The target is a DUF982 domain-containing protein from an unclassified Rhizobium.

Target sequence: MINWSNSVEIVFNPAREIRVISNLHDAAQCLLHRWPSKTGKAYSKARTACLNALEGHIPAYYAREAFIAAATEANILRSA

Starting antibody Fv, numbered sequentially along each chain: VH: EVQLVQSGAEVKKPGASVKVSCKASGYTFTSYNMYWVRQAPGQGLEWIGEISPSSGDGNFNEKFKSRATLTVDTSTSTAYLELSSLRSEDTAVYYCARDSSFAYWGQGTLVTVSS VL: DIQMTQSPSSLSASVGDRVTITCKASQNILFFLAWFQQKPGKAPKGLIYSASNLESGVPSRFSGSGSGTDFTLTISSLQPEDFATYYCQQLLAEPYTFGQGTKVEIK

The predicted pose of the binder on its target:
């Protein structure tokens, strides 16, 4: 499990369900199976970045930044 | 407790359409994608597609994309699968399932297509 | 499409036996694999997600292992209620394909 030093909080609407994402495993799961819309450019970059980081091809912090951009695009970013 | 309750069995003729409902309870409906899977008699499982209740966006197995429609009604926490241009090989039990692991499944809806 | 191949297609076992079922993916799926149990006339039931994590309420005699292309479901001490058909499913790439199933029968 590859941990981020600073977690990312996302919120699933219209419910107030907050998820704290603190590692690549959970980020990838959210992108693949809990994301509200899988059609955005930032979403596509985040999916690729998180999977590449899980394979060890890029640093985890690049995937974290891409994840934040995707959460912003989907309007579900609460804090980072 | 999470429950997914599906509509009753259907008998259809080739060329018709069927619409299967899946009513969700025990969780926040808009927070999880809904998946649809089918199983022909005596056969394995086949993924049909998914829909996000929060956005209404769906993704489909290409095999079904031209004939399948996935929709949701968030006011009733109900997901729908509509399959058109039915053929005899569409005879199967149709399941809705929540979550990426498919941990919560509906009881299944038998759709029989016969002339 | 990613092909999922289970082995064996069926097996016979006695209560108390250790049962091992394997699942092989045609390409790397990382840890995006789930295991399901299905009894005749019933919907499938989730057992394992993300290759090795037990679903809530699943007995600890079930365990999953593996990553990449080779995965294993193990039942450490088979119980009467475990006689069923078991399926793996990859969850990395659409379409999310299933293995053909492994039927576990009473010996």
């Amino acid at each position: 499990m590859i941990n981020w030093s600073n977690s990312v909080e996302i919120v699933f609407n219209p419910a107030r369900e907050i998820r704290v994402i603190s590692n690549l495993h959970d980020a990838a799961q959210c992108l693949l199976h809990r994301w509200p819309s899988k059609t955005g450019k930032a979403y596509s970059k985040a999916r690729t970045a998180c999977l590449n980081a899980l394979e060890g091809h890029i640093p985890a912090y690049y995937a974290r930044e891409a994840f934040i951009a995707a959460a912003t695009e989907a309007n579900i970013l609460r804090s980072a | 407790e999470v429950q997914l309750v599906q509509s009753g069995a259907e008998v259809k003729k080739p060329g018709a359409s069927v619409k299967v409902s899946c009513k969700a309870s025990g969780y926040t409906f808009t927070s999880y994608n809904m998946y649809w899977v089918r199983q022909a008699p005596g056969q394995g499982l086949e993924w049909i597609g998914e829909i996000s209740p929060s956005s209404g966006d769906g993704n489909f197995n290409e095999k079904f994309k031209s004939r399948a429609t996935l929709t949701v009604d968030t006011s009733t926490s109900t997901a729908y699968l509509e399959l058109s241009s039915l053929r005899s090989e569409d005879t199967a039990v149709y399941y809705c399932a929540r979550d990426s692991s498919f941990a919560y499944w509906g009881q299944g809806t038998l759709v029989t297509v016969s002339s | 499409d990613i092909q999922m191949t289970q082995s064996p297609s069926s097996l016979s076992a006695s209560v108390g036996d250790r049962v091992t079922i394997t699942c092989k993916a045609s390409q790397n799926i990382l840890f995006f694999l789930a295991w399901f149990q299905q009894k005749p006339g019933k919907a499938p039931k989730g057992l394992i997600y993300s290759a090795s994590n037990l679903e809530s309420g699943v007995p600890s005699r079930f365990s999953g292992s593996g990553s990449g292309t080779d995965f294993t479901l193990t039942i450490s001490s088979l119980q009467p209620e475990d006689f069923a058909t078991y399926y793996c499913q990859q969850l990395l790439a659409e379409p999310y394909t299933f293995g053909q199933g492994t039927k576990v029968e009473i010996k």

All structures and effects on binding described here are computational predictions, not measurements.

## Candidate 1

VH T28S, VH S100D and VL A93D replace residues that respectively rest on target A15, pack against H33 and graze R47. Predicted affinity is higher, and this candidate becomes the template. VH D100 packs on target R34 and hydrogen-bonds to Q29 through its own backbone, while VH N33 and D99 gain hydrogen bonds to the target's W35 backbone and H33. The other two mutated residues make little contact, so the gain may come from the new bonds, although no mutation is tested alone.

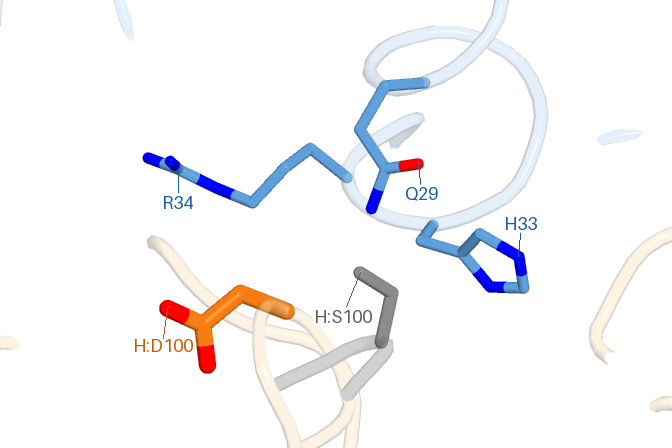
VH S100D is shown with target Q29, H33 and R34, with the old side chain gray, the new one orange and target residues blue. In every panel, a dashed line is a polar contact in that particular model; a bond that most other predictions lack is treated as absent in the text.

## Candidate 2

VH N33W alters the hydrogen-bond partner of target W35, VL F32L a ring lying on target A28, L32 and L51, and VL Y96T a ring against target H33. The calculation strongly disfavors the combination. No reliable complex emerges, possibly because two aromatic contacts are removed at once.

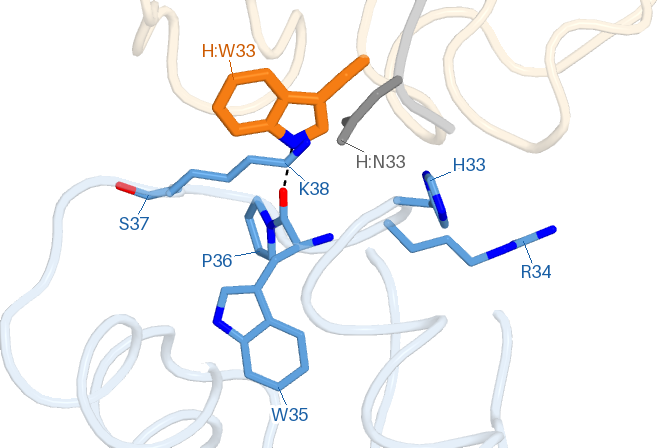
VH N33W is shown beside target residues H33 through K38.

## Candidate 3

VL F32L recurs at the target's A28/L32/L51 patch, now with VH Y32T and VL L91I, whose original residues contact target R34 and H33, respectively. Predicted affinity is far lower. The binder cannot be placed with confidence, and the shared VL F32L is a plausible but unproven cause.

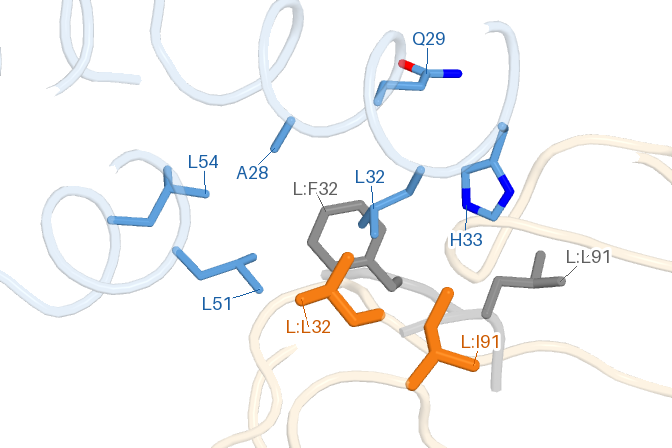
VL F32L and L91I appear with target A28, Q29, L32, H33, L51 and L54.

## Candidate 4

VH N33W and D57E change residues that hydrogen-bond to the target's W35 backbone and S37. The pair is predicted to diminish binding. Both bonds persist, and both new residues reach target K38. However, VH T30 and S52 lose their packing on target P14 and P36, and VH D100 loses its bond to target Q29, suggesting that the larger side chains fit at their neighbors' expense.

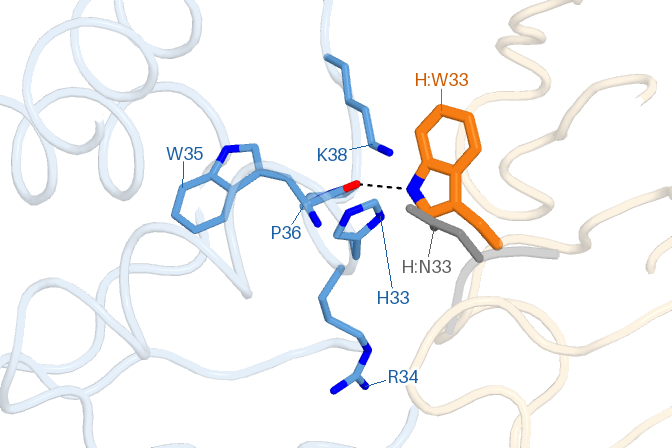
VH N33W is drawn with target H33, R34, W35, P36 and K38.

## Candidate 5

VH D99E lengthens an acid that hydrogen-bonds to and packs on target H33, while VL L92R replaces a leucine resting on target L51. Together they are predicted to stabilize the complex, and both enter the template. VH E99 still packs on target H33 and forms a salt bridge with K38, and VL R92 forms another with target E55. These charge pairs probably outweigh the losses, which include the bond from VH N33 to target W35.

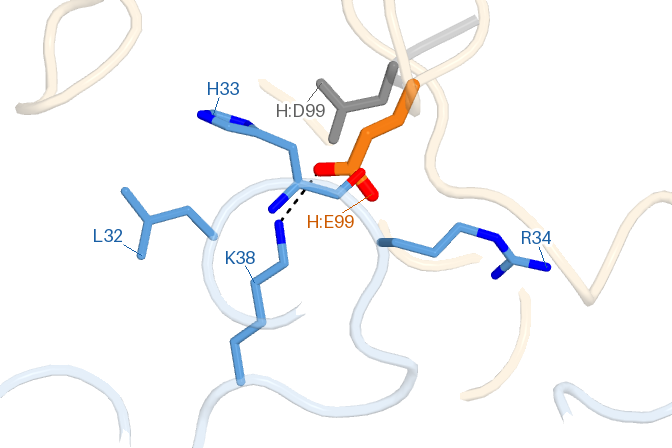
VH D99E is shown with target L32, H33, R34 and K38.

## Candidate 6

VH F102V replaces a ring that only brushes target H33, and VL F32I one that spans target A28, L32, H33 and L51. Predicted affinity falls sharply. VL I32 retains only target L32, and VH V102 has no persistent contact. A branched aliphatic side chain apparently cannot cover the surface that the VL phenylalanine does.

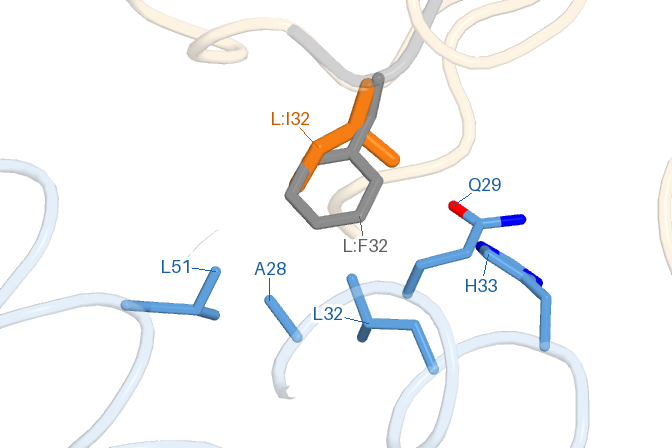
VL F32I appears with target A28, Q29, L32, H33 and L51.

## Candidate 7

The mutations are VH T30W, VH Y32W and VL R92S. In the template, the threonine grazes target N13 and P14, the tyrosine bonds to target E17 and packs on R34, and the arginine pairs with target E55. The set is predicted to destabilize the complex severely. The binding geometry is uncertain, but added bulk and removal of the salt bridge could both contribute.

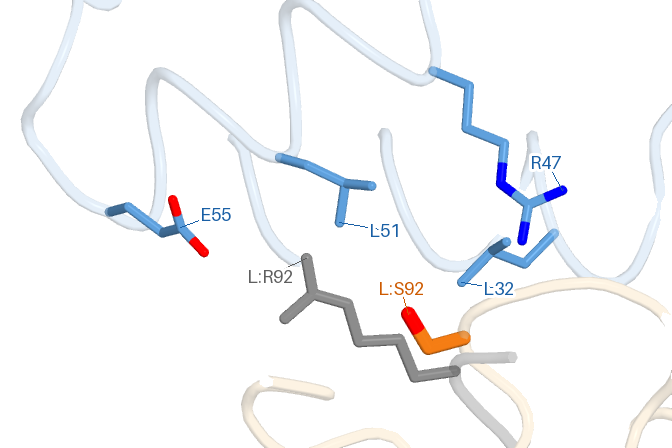
VL R92S is drawn with target L32, R47, L51 and E55.

## Candidate 8

VH E99S changes the acid contacting target H33 and K38, VH F102H a marginal neighbor of target H33, and VL L30F a leucine on target L54 and E55. This candidate is strongly disfavored by the calculation. VL F30 adds packing on target L51 and VL D93 pairs with target R47, but VH S99 and H102 hardly engage the target. Losing the VH E99 salt bridge may outweigh those gains.

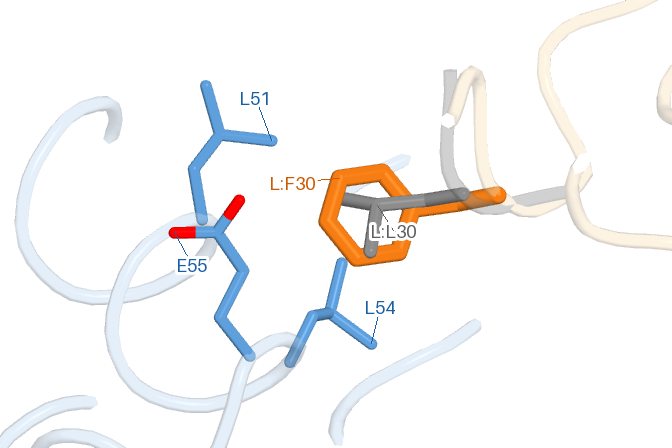
VL L30F is shown with target L51, L54 and E55.

## Candidate 9

VH E50F, VH S52R and VL F31Y alter, respectively, a salt bridge to target K38, a hydrogen bond to the P36 backbone, and packing on H25 and L54. Predicted affinity is much lower, and no dependable structure results. Removing an acid and adding a base near target K38 is probably a poor electrostatic match.

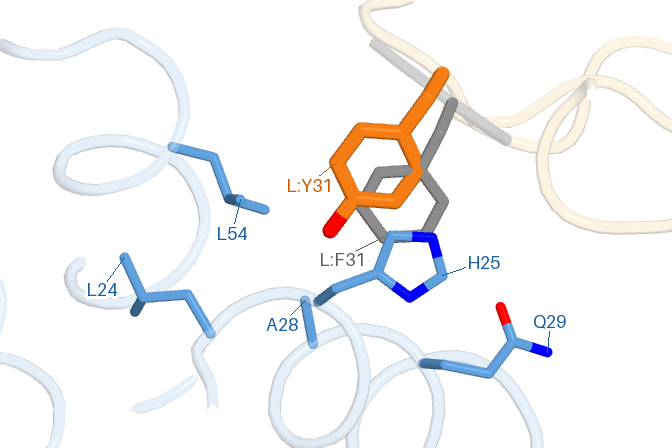
VL F31Y is overlaid on the template's pose, with target L24, H25, A28, Q29 and L54.

## Candidate 10

VL S50T modifies a serine hydrogen-bonded to target Q29, and VL L91I a leucine that holds target H33 through packing and a backbone hydrogen bond. The calculation disfavors the pair. VL I91 keeps both interactions, whereas VL T50 packs on target H25 and Q29 without the hydrogen bond, a loss that may explain the decline.

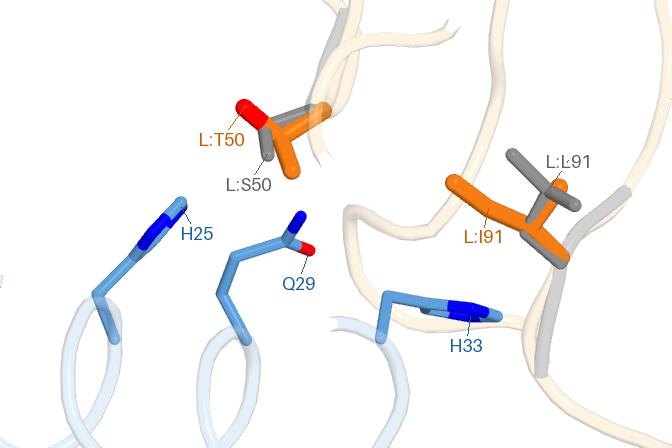
VL L91I and S50T appear with target H25, Q29 and H33.

## Candidate 11

VH F102T, VL F32G and VL R92S shrink residues that respectively skim target H33, cover the patch around L32 and pair with E55. They are predicted to diminish binding greatly. The complex is too uncertain to interpret, though stripping away both a broad hydrophobic contact and a salt bridge is a likely cause.

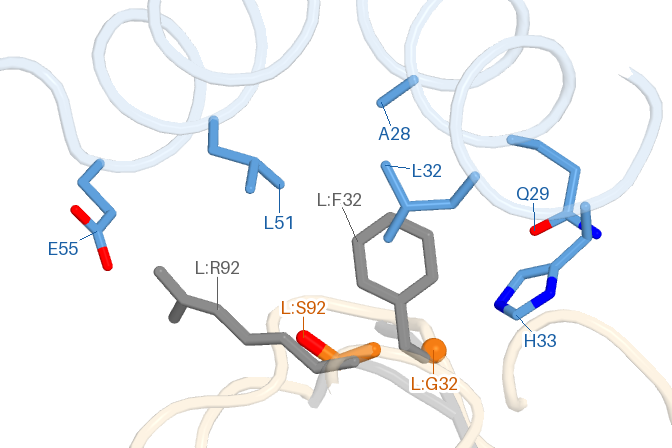
VL F32G and R92S are laid onto the template's pose, with target A28, Q29, L32, H33, L51 and E55.

## Candidate 12

VH F102T, at the edge of target H33, is combined with VL S50R and R92Y, which replace the partners of target Q29 and E55. Predicted affinity drops steeply, and the binder has no well-defined placement. Tyrosine cannot supply the salt bridge, and arginine may crowd the space that serine occupied.

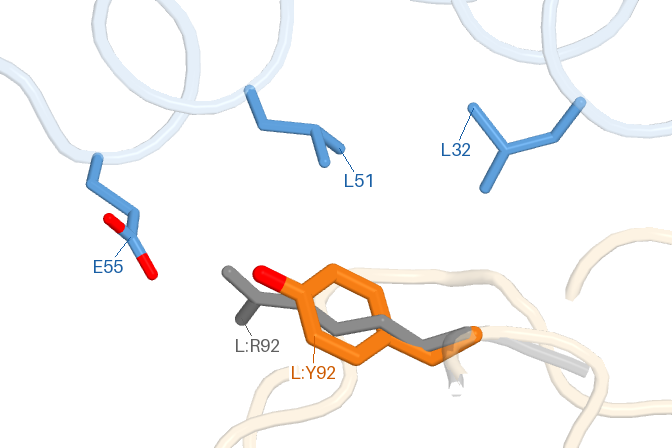
VL R92Y is superimposed on the template's pose, with target L32, L51 and E55.

## Candidate 13

VH S28L changes a contact with target A15, VH Y32F a ring engaging target E17 and R34, and VL F31L a ring on target H25 and L54. Predicted affinity is essentially unchanged, and the template is retained. Hydrogen bonds to target E17 and Q29 disappear, and VL L31 loses target L54. Meanwhile, VH L28 adds target P14, and VL F32 trades target H33 for H25, Q29 and L54, so gains and losses appear to cancel.

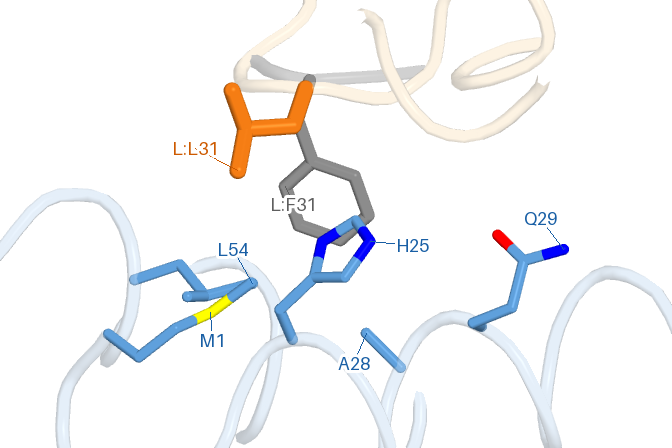
VL F31L is shown with target M1, H25, A28, Q29 and L54.

## Candidate 14

VH F102L, VL L30N and VL N53H replace residues that respectively graze target H33, pack on L54 and E55, and make no lasting contact. The complex is predicted to be much less stable. None of the new residues engages the target firmly, and polar VL N30 probably suits the leucine surface poorly. VH F102 may also support the binder's own loops, since its slight target contact explains little.

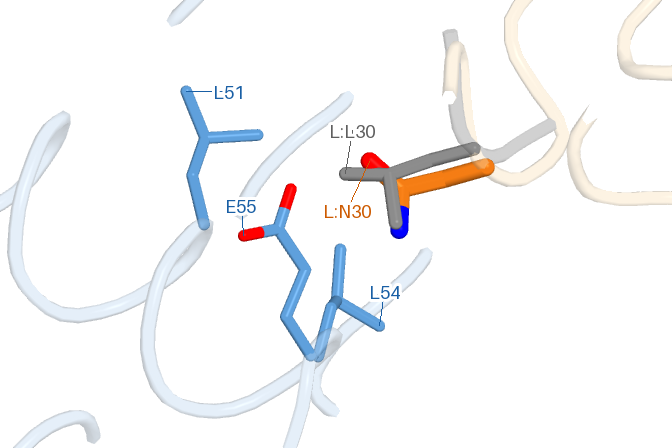
VL L30N is drawn with target L51, L54 and E55.

## Candidate 15

VH S31G accompanies VH N33W and D57E. In the template, the serine hydrogen-bonds to target N13, A15 and R34, the asparagine lightly touches target W35 and K38, and the aspartate just reaches target T39. The combination is predicted to boost binding and becomes the template.

VH G31 keeps only its backbone bond to target R34. VH W33 bonds to the target's W35 backbone and packs on S37 and K38, while VH E57 bonds to target S37 and the K38 backbone and packs on K38 and T39. The same two mutations are disfavored in candidate 4, so their value seems to depend on context. Glycine may give the loop room to adjust, or the mutations from candidate 5 may be responsible.

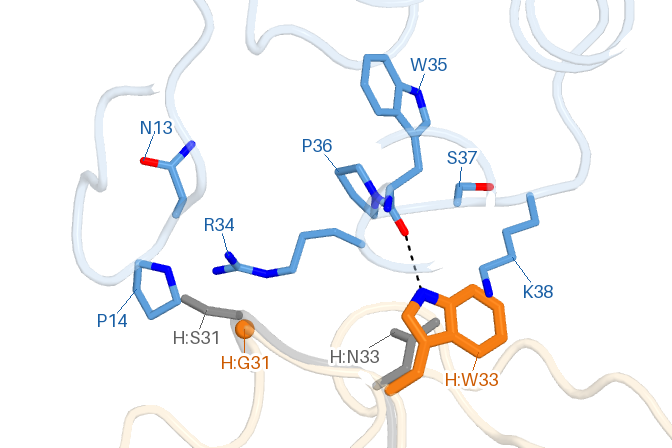
VH S31G and N33W appear with target N13, P14 and R34 through K38.

## Final design and target preferences

Candidate 15 is the best design, with predicted affinity far above that of the start and a confidently modelled interface. It carries VH T28S, S31G, N33W, D57E, D99E and S100D, with VL L92R and A93D.

Final sequence: VH: EVQLVQSGAEVKKPGASVKVSCKASGYSFTGYWMYWVRQAPGQGLEWIGEISPSSGEGNFNEKFKSRATLTVDTSTSTAYLELSSLRSEDTAVYYCAREDSFAYWGQGTLVTVSS VL: DIQMTQSPSSLSASVGDRVTITCKASQNILFFLAWFQQKPGKAPKGLIYSASNLESGVPSRFSGSGSGTDFTLTISSLQPEDFATYYCQQLRDEPYTFGQGTKVEIK

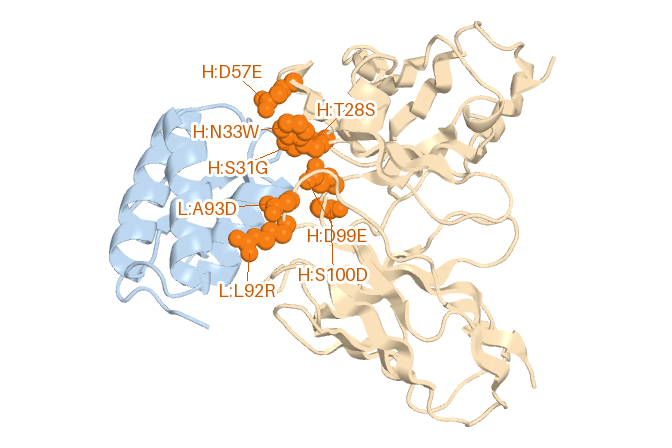
The final complex is shown with the target pale blue, the binder pale orange and side chains that differ from the start as orange spheres.

The predictions favor hydrophobic packing on the target's helices, flanked by complementary charges. Phenylalanine at VL 32 covers target A28, L32, H33 and L51, and nonpolar residues at VL 30 and 31 extend that surface. VL L91, VL Y96 and VH E99 surround target H33, while an aromatic ring at VH 32 rests on target R34.

Acids at VH 50 and 99 pair with target K38, arginine at VL 92 pairs with target E55, and serine at VL 50 bonds to target Q29. Tryptophan at VH 33 and glutamate at VH 57 grip the target's W35–T39 loop, although they are favored only in the design that also has VH G31, VH E99 and VL R92.

The calculations argue against shrinking VL F32, replacing VH F102, making VL 30 polar or removing the salt bridges. Each of those changes comes with other mutations, so their individual costs remain inferred.